Mutating an antibody Fv against a bacterial DUF4160 domain-containing protein

Target: MPTVLRKNGFRFHFYFADEFEPPHIHVEKGGNGCKFWLQPIGLSRNEGFKQHELNKIYHIIEENHGQLLAAWRTRFGHL

Starting Fv: VH: QVQLQQSGPELVRPGASVKMSCKASGYTFTDYAMHWVKQRPGQALEWIGMIVPDSGGTTLNQKFRGKATLNVDKSSNTAYMQLSSLTSEDSAVYYCARADDALDYWGQGTTLTVSS VL: DIQMTQSPASLSASVGETVTITCRASENILDALTWYQQKQGKSPQLLVYNTDKLFEGVPSRFSGSGSGTQFSLKINSLQPEDFGGYFCQHDYVKPFTFGGGTKLEVK

Computed backbone of the complex, before any changes:
């Protein structure tokens, strides 16, 4: 699966199993992972990130929201 | 240990249909998409399509619309592919493969021979 | 559909040599390029995903590189078990097409 965005060591990506879900993004760094919805932006699941890291991830998603939604549309064909 | 056990070889006549299976073990079946791939000698592998077991949702390569149908049985952790209106062009080895970041575990393949 | 052009179609090399296999995409696929190994009569095995990520248990003599439309798989210091088939696949957009393959044979 393509890396959609890489920022501050975070990798923003999709999974094949995301095909039929509402728009979201997976984020990984150093063995930790999380899932954020994109419409609206909100944490869905956290696996190991601390709150300050989740806050950083949230702000990166906010700043790149249009790019992340466009990547979703390109990969899955819907919003 | 992740394993994908496919059903045995099939010898069928043109015009028939066949249904092959892919039984998964060693992981949570509903957490990963299952892909199907066709392999013929002397040709590139072809992506047939995928199914997301949790929803039962499918997507197919346009080339295989009307040819392939994908299903799952979540209670038995088994994915199925049916091929219809068989011709000699359908003679191939067919693989199921689990999808994480890529197709990380493959079944052993099911050989289909379509013979008149 | 995105066409994947793989080269060479076949390659002869000796144990201990370094070889490189290439894949070219007809369109930008970012880093969505995966390499598989397939030995004669066996199922494919994942080697490298996302261009340069080694799958668990894959020897470090395998490395992937590239971006956009040009990608390479390099095998340093070939071992006897490395001879066989290699092919790439993209997973940027559907359908997820494969390269035509490379047969790596012992010289």
């Amino acid at each position: 699966m393509p890396t959609v965005l890489r920022k501050n060591g975070f990798r923003f990506h999709f999974y094949f199993a995301d095909e039929f879900e509402p728009p979201h993004i997976h984020v990984e760094k150093g063995g930790n992972g999380c899932k954020f919805w994109l419409q609206p932006i909100g944490l869905s699941r956290n696996e190991g990130f601390k709150q300050h890291e989740l806050n950083k991830i949230y702000h990166i998603i906010e700043e790149n929201h249009g790019q992340l939604l466009a990547a979703w549309r390109t990969r899955f064909g819907h919003l | 240990q992740v394993q994908l056990q496919q059903s045995g070889p099939e010898l069928v006549r043109p015009g028939a249909s066949v249904k092959m299976s892919c039984k998964a073990s060693g992981y949570t079946f509903t957490d990963y998409a299952m892909h199907w791939v066709k392999q013929r000698p002397g040709q590139a592998l072809e992506w047939i399509g995928m199914i997301v077991p949790d929803s039962g949702g499918t997507t197919l390569n346009q080339k295989f619309r009307g040819k392939a149908t994908l299903n799952v049985d979540k209670s038995s952790n088994t994915a199925y592919m049916q091929l219809s209106s068989l011709t000699s062009e359908d003679s191939a080895v067919y693989y199921c493969a689990r999808a994480d970041d890529a197709l990380d575990y493959w079944g052993q393949g099911t050989t289909l021979t379509v013979s008149s | 559909d995105i066409q994947m052009t793989q080269s060479p179609a076949s390659l002869s090399a000796s144990v201990g040599e370094t070889v490189t296999i290439t894949c070219r995409a007809s369109e930008n696929i970012l880093d969505a390029l995966t390499w598989y190994q397939q030995k004669q009569g066996k199922s494919p095995q994942l080697l490298v995903y996302n261009t340069d990520k080694l799958f668990e248990g894959v020897p470090s003599r395998f490395s992937g590189s590239g971006s956009g439309t040009q990608f390479s798989l390099k095998i340093n210091s070939l071992q006897p078990e490395d001879f066989g088939g290699y092919f790439c696949q993209h997973d940027y957009v559907k359908p997820f097409t494969f390269g035509g393959g490379t047969k790596l044979e012992v010289k």

The site combines the target's N-terminal Met1, Pro2 and Thr3, strand residues Arg6 and Arg11, the stretch from Tyr15 to Phe20, and helical Thr74 and Arg75. Numbering is sequential along each chain; antibody residues carry VH or VL, and unprefixed residues are the target's. All structures and effects here are computed predictions, judged at the interface, rather than measurements. Each round mutates the best design so far, the parent.

Round 1 changes VL Tyr92 to Arg and VL Phe96 to Ser in CDR-L3, where the rings rest against Thr74 and against Phe16 and Arg75, respectively. The variant is predicted to bind far more weakly, with no reliable pose. Losing aromatic surface and adding positive charge near Arg75 could both contribute.

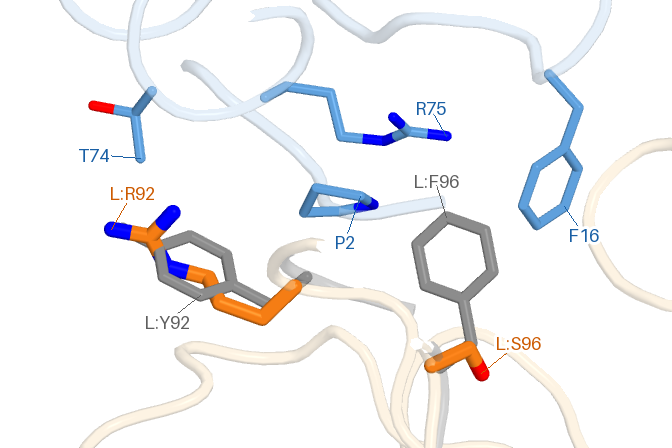
VL Tyr92 to Arg and VL Phe96 to Ser on the parent's pose, near Phe16, Thr74 and Arg75, with old side chains gray, new ones orange and target residues blue. In every panel, a dashed line is a polar contact in that particular model; the text goes by what most predictions agree on, which may be fewer bonds.

Round 2 takes VH Ala99 to His, against Phe16, and VL Lys94 to His, where the lysine forms a salt bridge with Glu19 but also lies near Arg75. Predicted binding is much weaker, and the placement is uncertain. Histidine may crowd Phe16 at the first position and, being mostly neutral, replace the salt bridge poorly at the second.

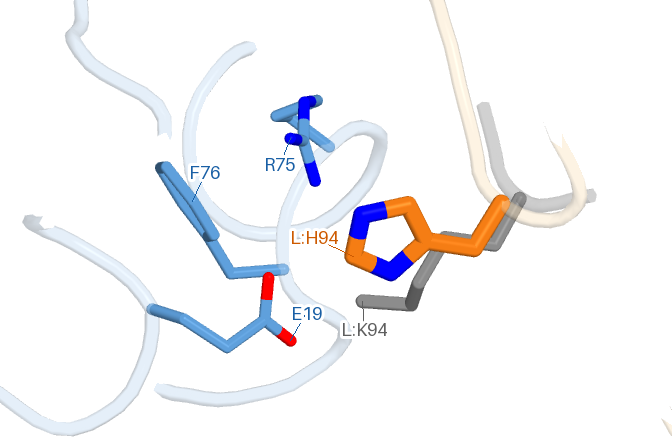
VL Lys94 to His on the parent's pose, with Glu19 and Arg75.

Round 3 pairs VH Ala33 to Trp with VL Asp91 to Val. Both original residues touch Phe16, and the aspartate also contacts Met1 and hydrogen-bonds to its backbone. The Fv is predicted to bind far more weakly and finds no convincing pose. The indole may be too large, and valine's side chain cannot hydrogen-bond.

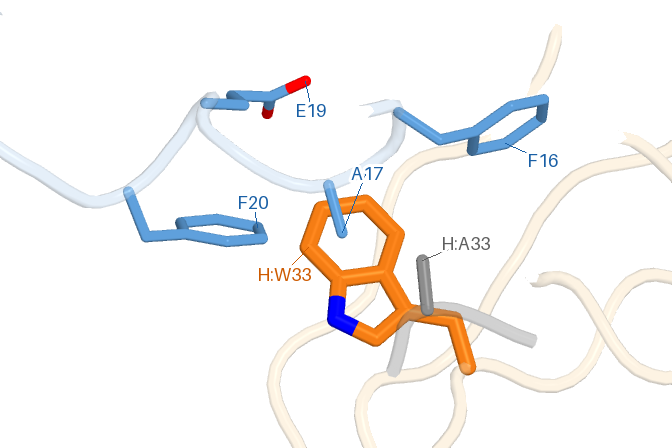
VH Ala33 to Trp, with Phe16, Ala17, Glu19 and Phe20.

Round 4 makes one mutation at that same Met1 contact, VL Asp91 to Leu. It is predicted to bind more weakly. Leucine lies against Pro2 and Phe16, but the bond to Met1 is gone, as is one from VL Asn50 to Arg11. VH Thr59 gains a hydrogen bond to Glu19, yet this apparently cannot replace a polar anchor at the N-terminus.

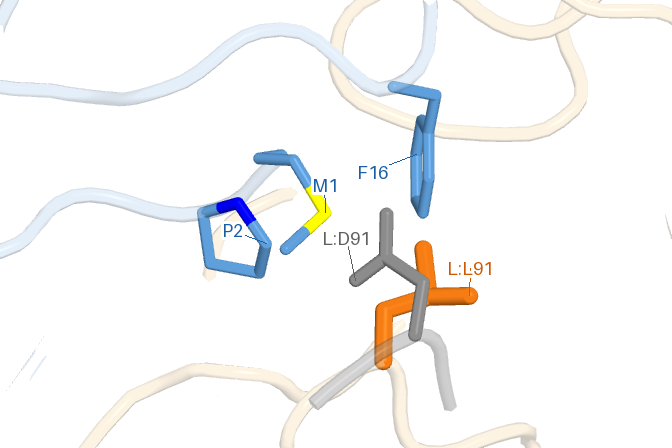
VL Asp91 to Leu, with Met1, Pro2 and Phe16.

Round 5 combines VH Ser55 to Gly and VH Thr59 to Leu, both grazing Phe20, with VL Tyr92 to Trp and VL Val93 to Ala, both against Thr74. Weaker binding is predicted. The leucine meets Glu19 and Phe20 and the tryptophan adds Pro2 and Ala71, while the smaller replacements lose touch and VH Met50 leaves Phe16. The losses may outweigh these peripheral gains.

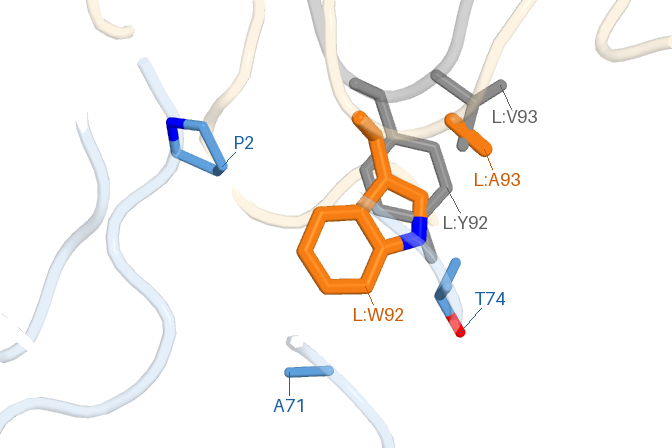
VL Tyr92 to Trp and VL Val93 to Ala, with Pro2, Ala71 and Thr74.

Round 6 changes VH Ala99 to Ile, VH Asp100 to Arg and VH Asp101 to Gln, in the CDR-H3 segment running past Met1, Tyr15 and Phe16, plus VL Tyr92 to Ser at Thr74. The variant is predicted to bind much more weakly, without a dependable pose. Crowding around Phe16 is plausible, but no one mutation can be blamed.

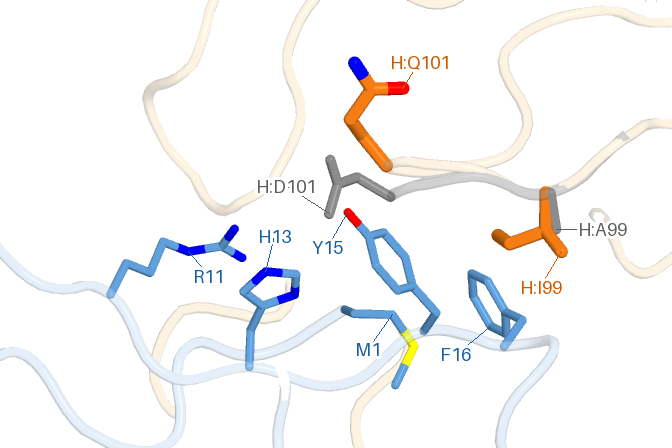
VH Asp101 to Gln and VH Ala99 to Ile on the parent's pose, with Met1, Tyr15 and Phe16.

Round 7 tries VL Asp91 to Ile, at the hydrogen bond to Met1. Predicted binding falls sharply, and no pose is trustworthy. Like leucine, isoleucine cannot make that bond, and its branching near the backbone may fit worse still.

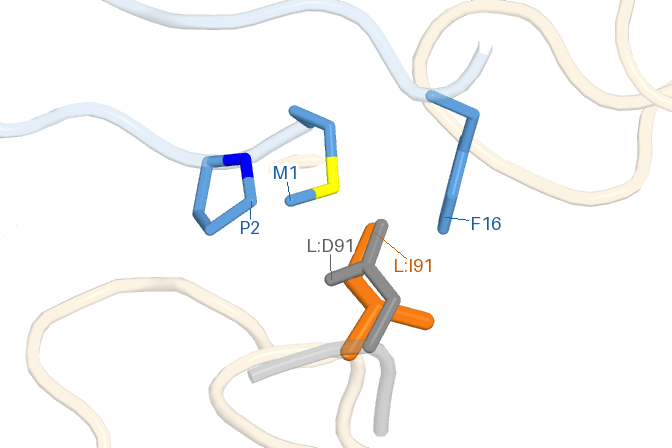
VL Asp91 to Ile, with Met1, Pro2 and Phe16.

Round 8 mutates VH Asp101 to Thr, a residue whose backbone hydrogen-bonds to that of Met1. This Fv is predicted to bind more tightly and becomes the parent. Threonine keeps the bond and nestles against Met1 and Tyr15, while VH Asp100 now contacts Tyr15 and pairs backbones with Phe16. VL Asn50 loses its bond to Arg11, but a compact, uncharged side chain seems to seat CDR-H3 better.

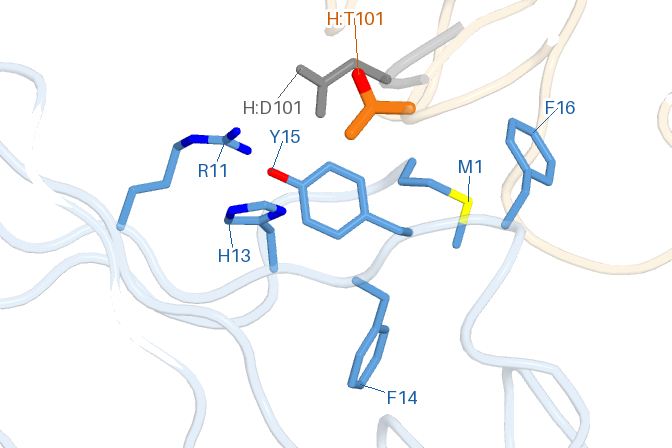
VH Asp101 to Thr, with Met1, Arg11, Tyr15 and Phe16.

Round 9 brings VH Asp31 to Val and VH Thr58 to Val, which skim Ala17 and Phe20, with VL Ala32 to Trp at Pro2 and VL Asn50 to Trp at a hydrogen bond to the Met1 backbone. The prediction is far weaker binding and no settled pose. The tryptophans may leave too little room for the target's N-terminus.

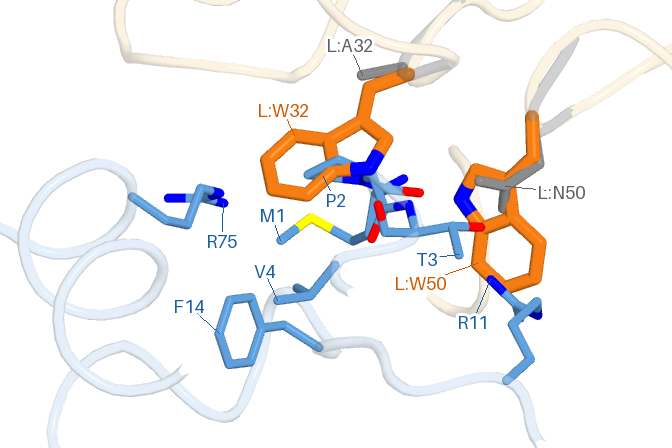
VL Asn50 to Trp and VL Ala32 to Trp on the parent's pose, with Met1, Pro2 and Thr3.

Round 10 changes VH Ala102 to Tyr, at the fringe of Phe16. Predicted binding is essentially unchanged, so the parent stays. The tyrosine hardly reaches Phe16 either, suggesting that it points away, although neighbouring VH Leu103 gains contact there.

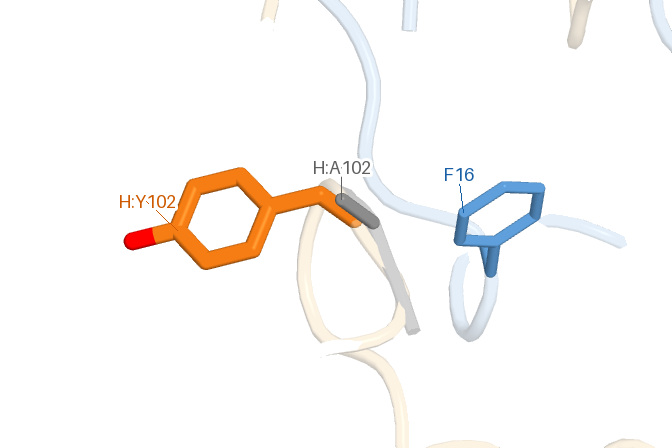
VH Ala102 to Tyr, with Phe16.

Round 11 makes VH Ala99 to Ser and VH Asp100 to Ser; the first touches Phe16, and the second touches Tyr15 and bonds to the Phe16 backbone. The pair is predicted to bind far more weakly, with no reliable pose. The contacts do not explain so large an effect.

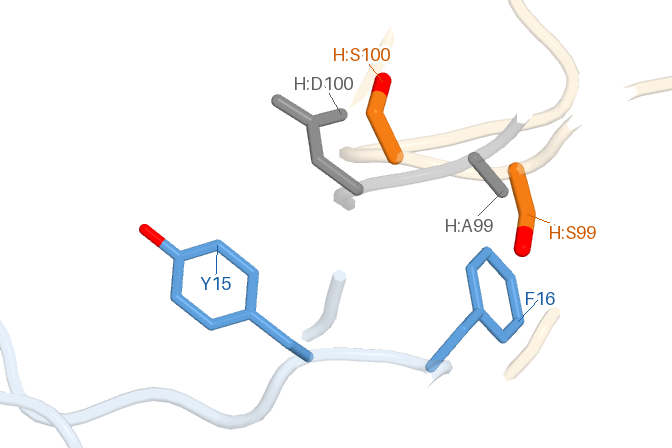
VH Asp100 to Ser and VH Ala99 to Ser, with Tyr15 and Phe16.

Round 12 couples VH Asp100 to Ser, beside Tyr15, with VH Ala33 to Val, beside Phe16. The result is predicted to bind more tightly, and both mutations are carried forward. Serine preserves the aspartate's contacts and valine reaches Ala17 as well as Phe16, though VH Thr101 slips off Met1's side. Valine may fill a small gap, but neither mutation is isolated.

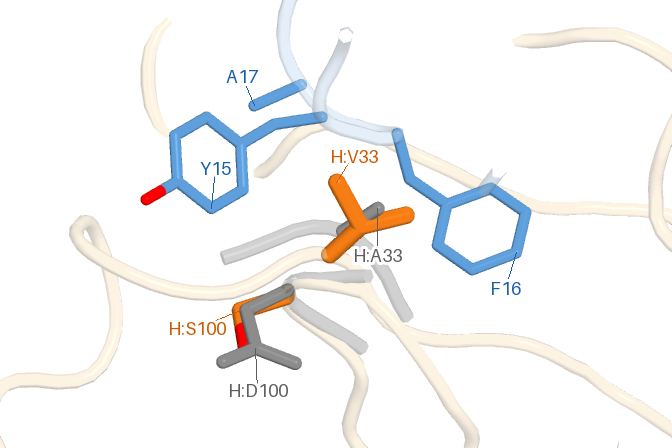
VH Asp100 to Ser and VH Ala33 to Val, with Tyr15, Phe16 and Ala17.

Round 13 combines VH Ala99 to Ser, VH Ala102 to Tyr and VL Phe96 to Leu, all around Phe16, with VL Thr51 to Asn, which has no steady contact. Tighter binding is predicted, making this the new parent. Leucine keeps Phe16 but releases Arg75, which now hydrogen-bonds with VL Asp91 and VL Lys94 through backbone atoms, and VH Thr101 again lies against Met1. The smaller leucine may let CDR-L3 settle closer, though credit is shared. The serines of round 11 are both present, so their effect evidently depends on context.

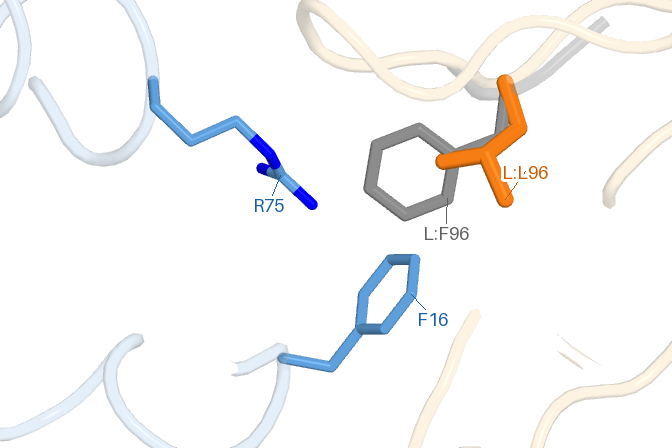
VL Phe96 to Leu, with Phe16 and Arg75.

Round 14 takes VH Thr58 to Ile and VH Thr59 to Val, both brushing Phe20, VH Ser99 to Thr against Phe16, and VL Asp91 to Glu at Met1. This variant is predicted to bind much more weakly. The valine gains contact with Glu19 and Phe20, but both VL Glu91 and VL Asn50 lack the bond to Met1. Glutamate may be too long despite its matching charge, though the other mutations could contribute.

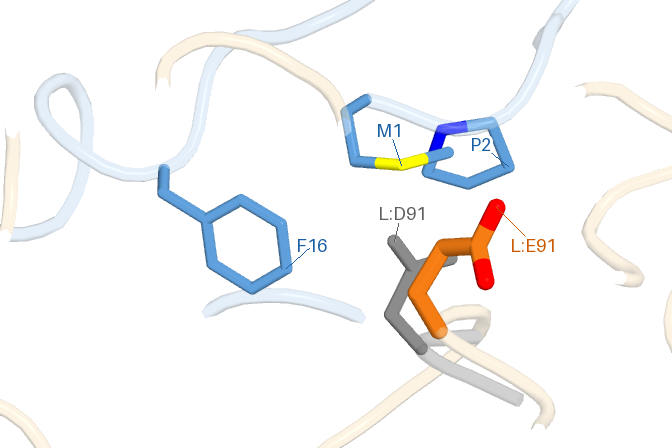
VL Asp91 to Glu, with Met1, Pro2 and Phe16.

Round 15 changes VH Ser99 to Gly and restores starting residues with VH Ser100 to Asp, VH Thr101 to Asp and VH Tyr102 to Ala, along the segment facing Met1, Tyr15 and Phe16. It is predicted to bind more weakly. VH Asp101 gains a salt bridge to Arg11 and further hydrogen bonding to Met1, but the glycine scarcely meets Phe16 and VL Leu30 leaves Pro2. Close packing appears to matter more here than charge pairing.

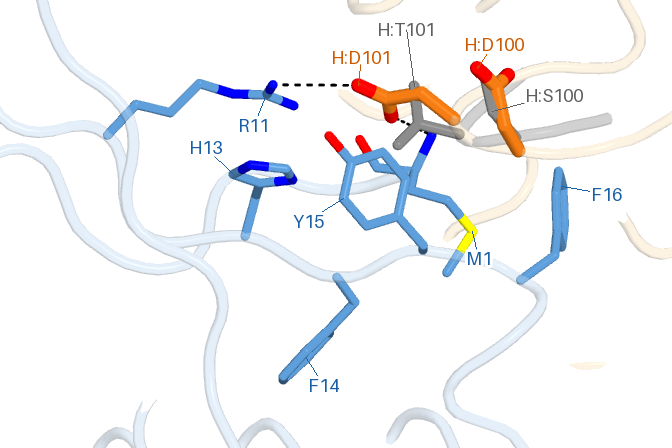
VH Thr101 to Asp and VH Ser100 to Asp, with Met1, Arg11, Tyr15 and Phe16.

Round 16 mutates VH Ser100 to Phe, where serine touches Tyr15 and bonds to the Phe16 backbone. Predicted binding is far weaker. Those contacts survive, but VH Met50 loses Phe16 and VH Thr101 loses its packing against Met1, suggesting that the ring displaces its surroundings.

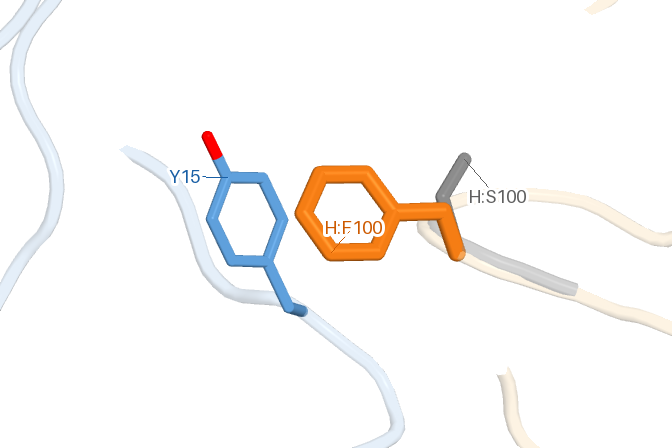
VH Ser100 to Phe, with Tyr15.

The best design is that of round 13, confidently modelled and predicted to bind far more tightly than the start. It carries VH Val33, VH Ser99, VH Ser100, VH Thr101, VH Tyr102, VL Asn51 and VL Leu96.

Final Fv: VH: QVQLQQSGPELVRPGASVKMSCKASGYTFTDYVMHWVKQRPGQALEWIGMIVPDSGGTTLNQKFRGKATLNVDKSSNTAYMQLSSLTSEDSAVYYCARSSTYLDYWGQGTTLTVSS VL: DIQMTQSPASLSASVGETVTITCRASENILDALTWYQQKQGKSPQLLVYNNDKLFEGVPSRFSGSGSGTQFSLKINSLQPEDFGGYFCQHDYVKPLTFGGGTKLEVK

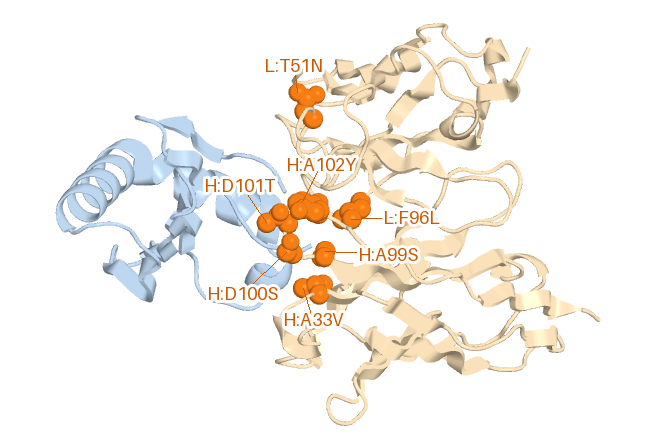
The final complex, target pale blue and Fv pale orange, with side chains that differ from the start as orange spheres.

The predictions favor a snug enclosure for the target's Phe16, with modest side chains at VH 33 and 99 and a hydrophobic one at VL 96, alongside VH His35 and VH Met50. They favor a small residue at VH 100 and threonine at VH 101, lying against Tyr15 while their backbones bond to Phe16 and Met1. The target's N-terminus is best held by short polar side chains: VL Asp91 above all, with VL Asn50 and VL Asp31. The best design also retains VL Lys94 opposite Glu19 and VL Tyr92 against Pro2 and Thr74. Avoid replacing VL Asp91, putting bulk at VH 100 or, on less direct evidence, crowding Phe16 and Pro2, and do not assume that an extra salt bridge or edge contact will improve predicted binding.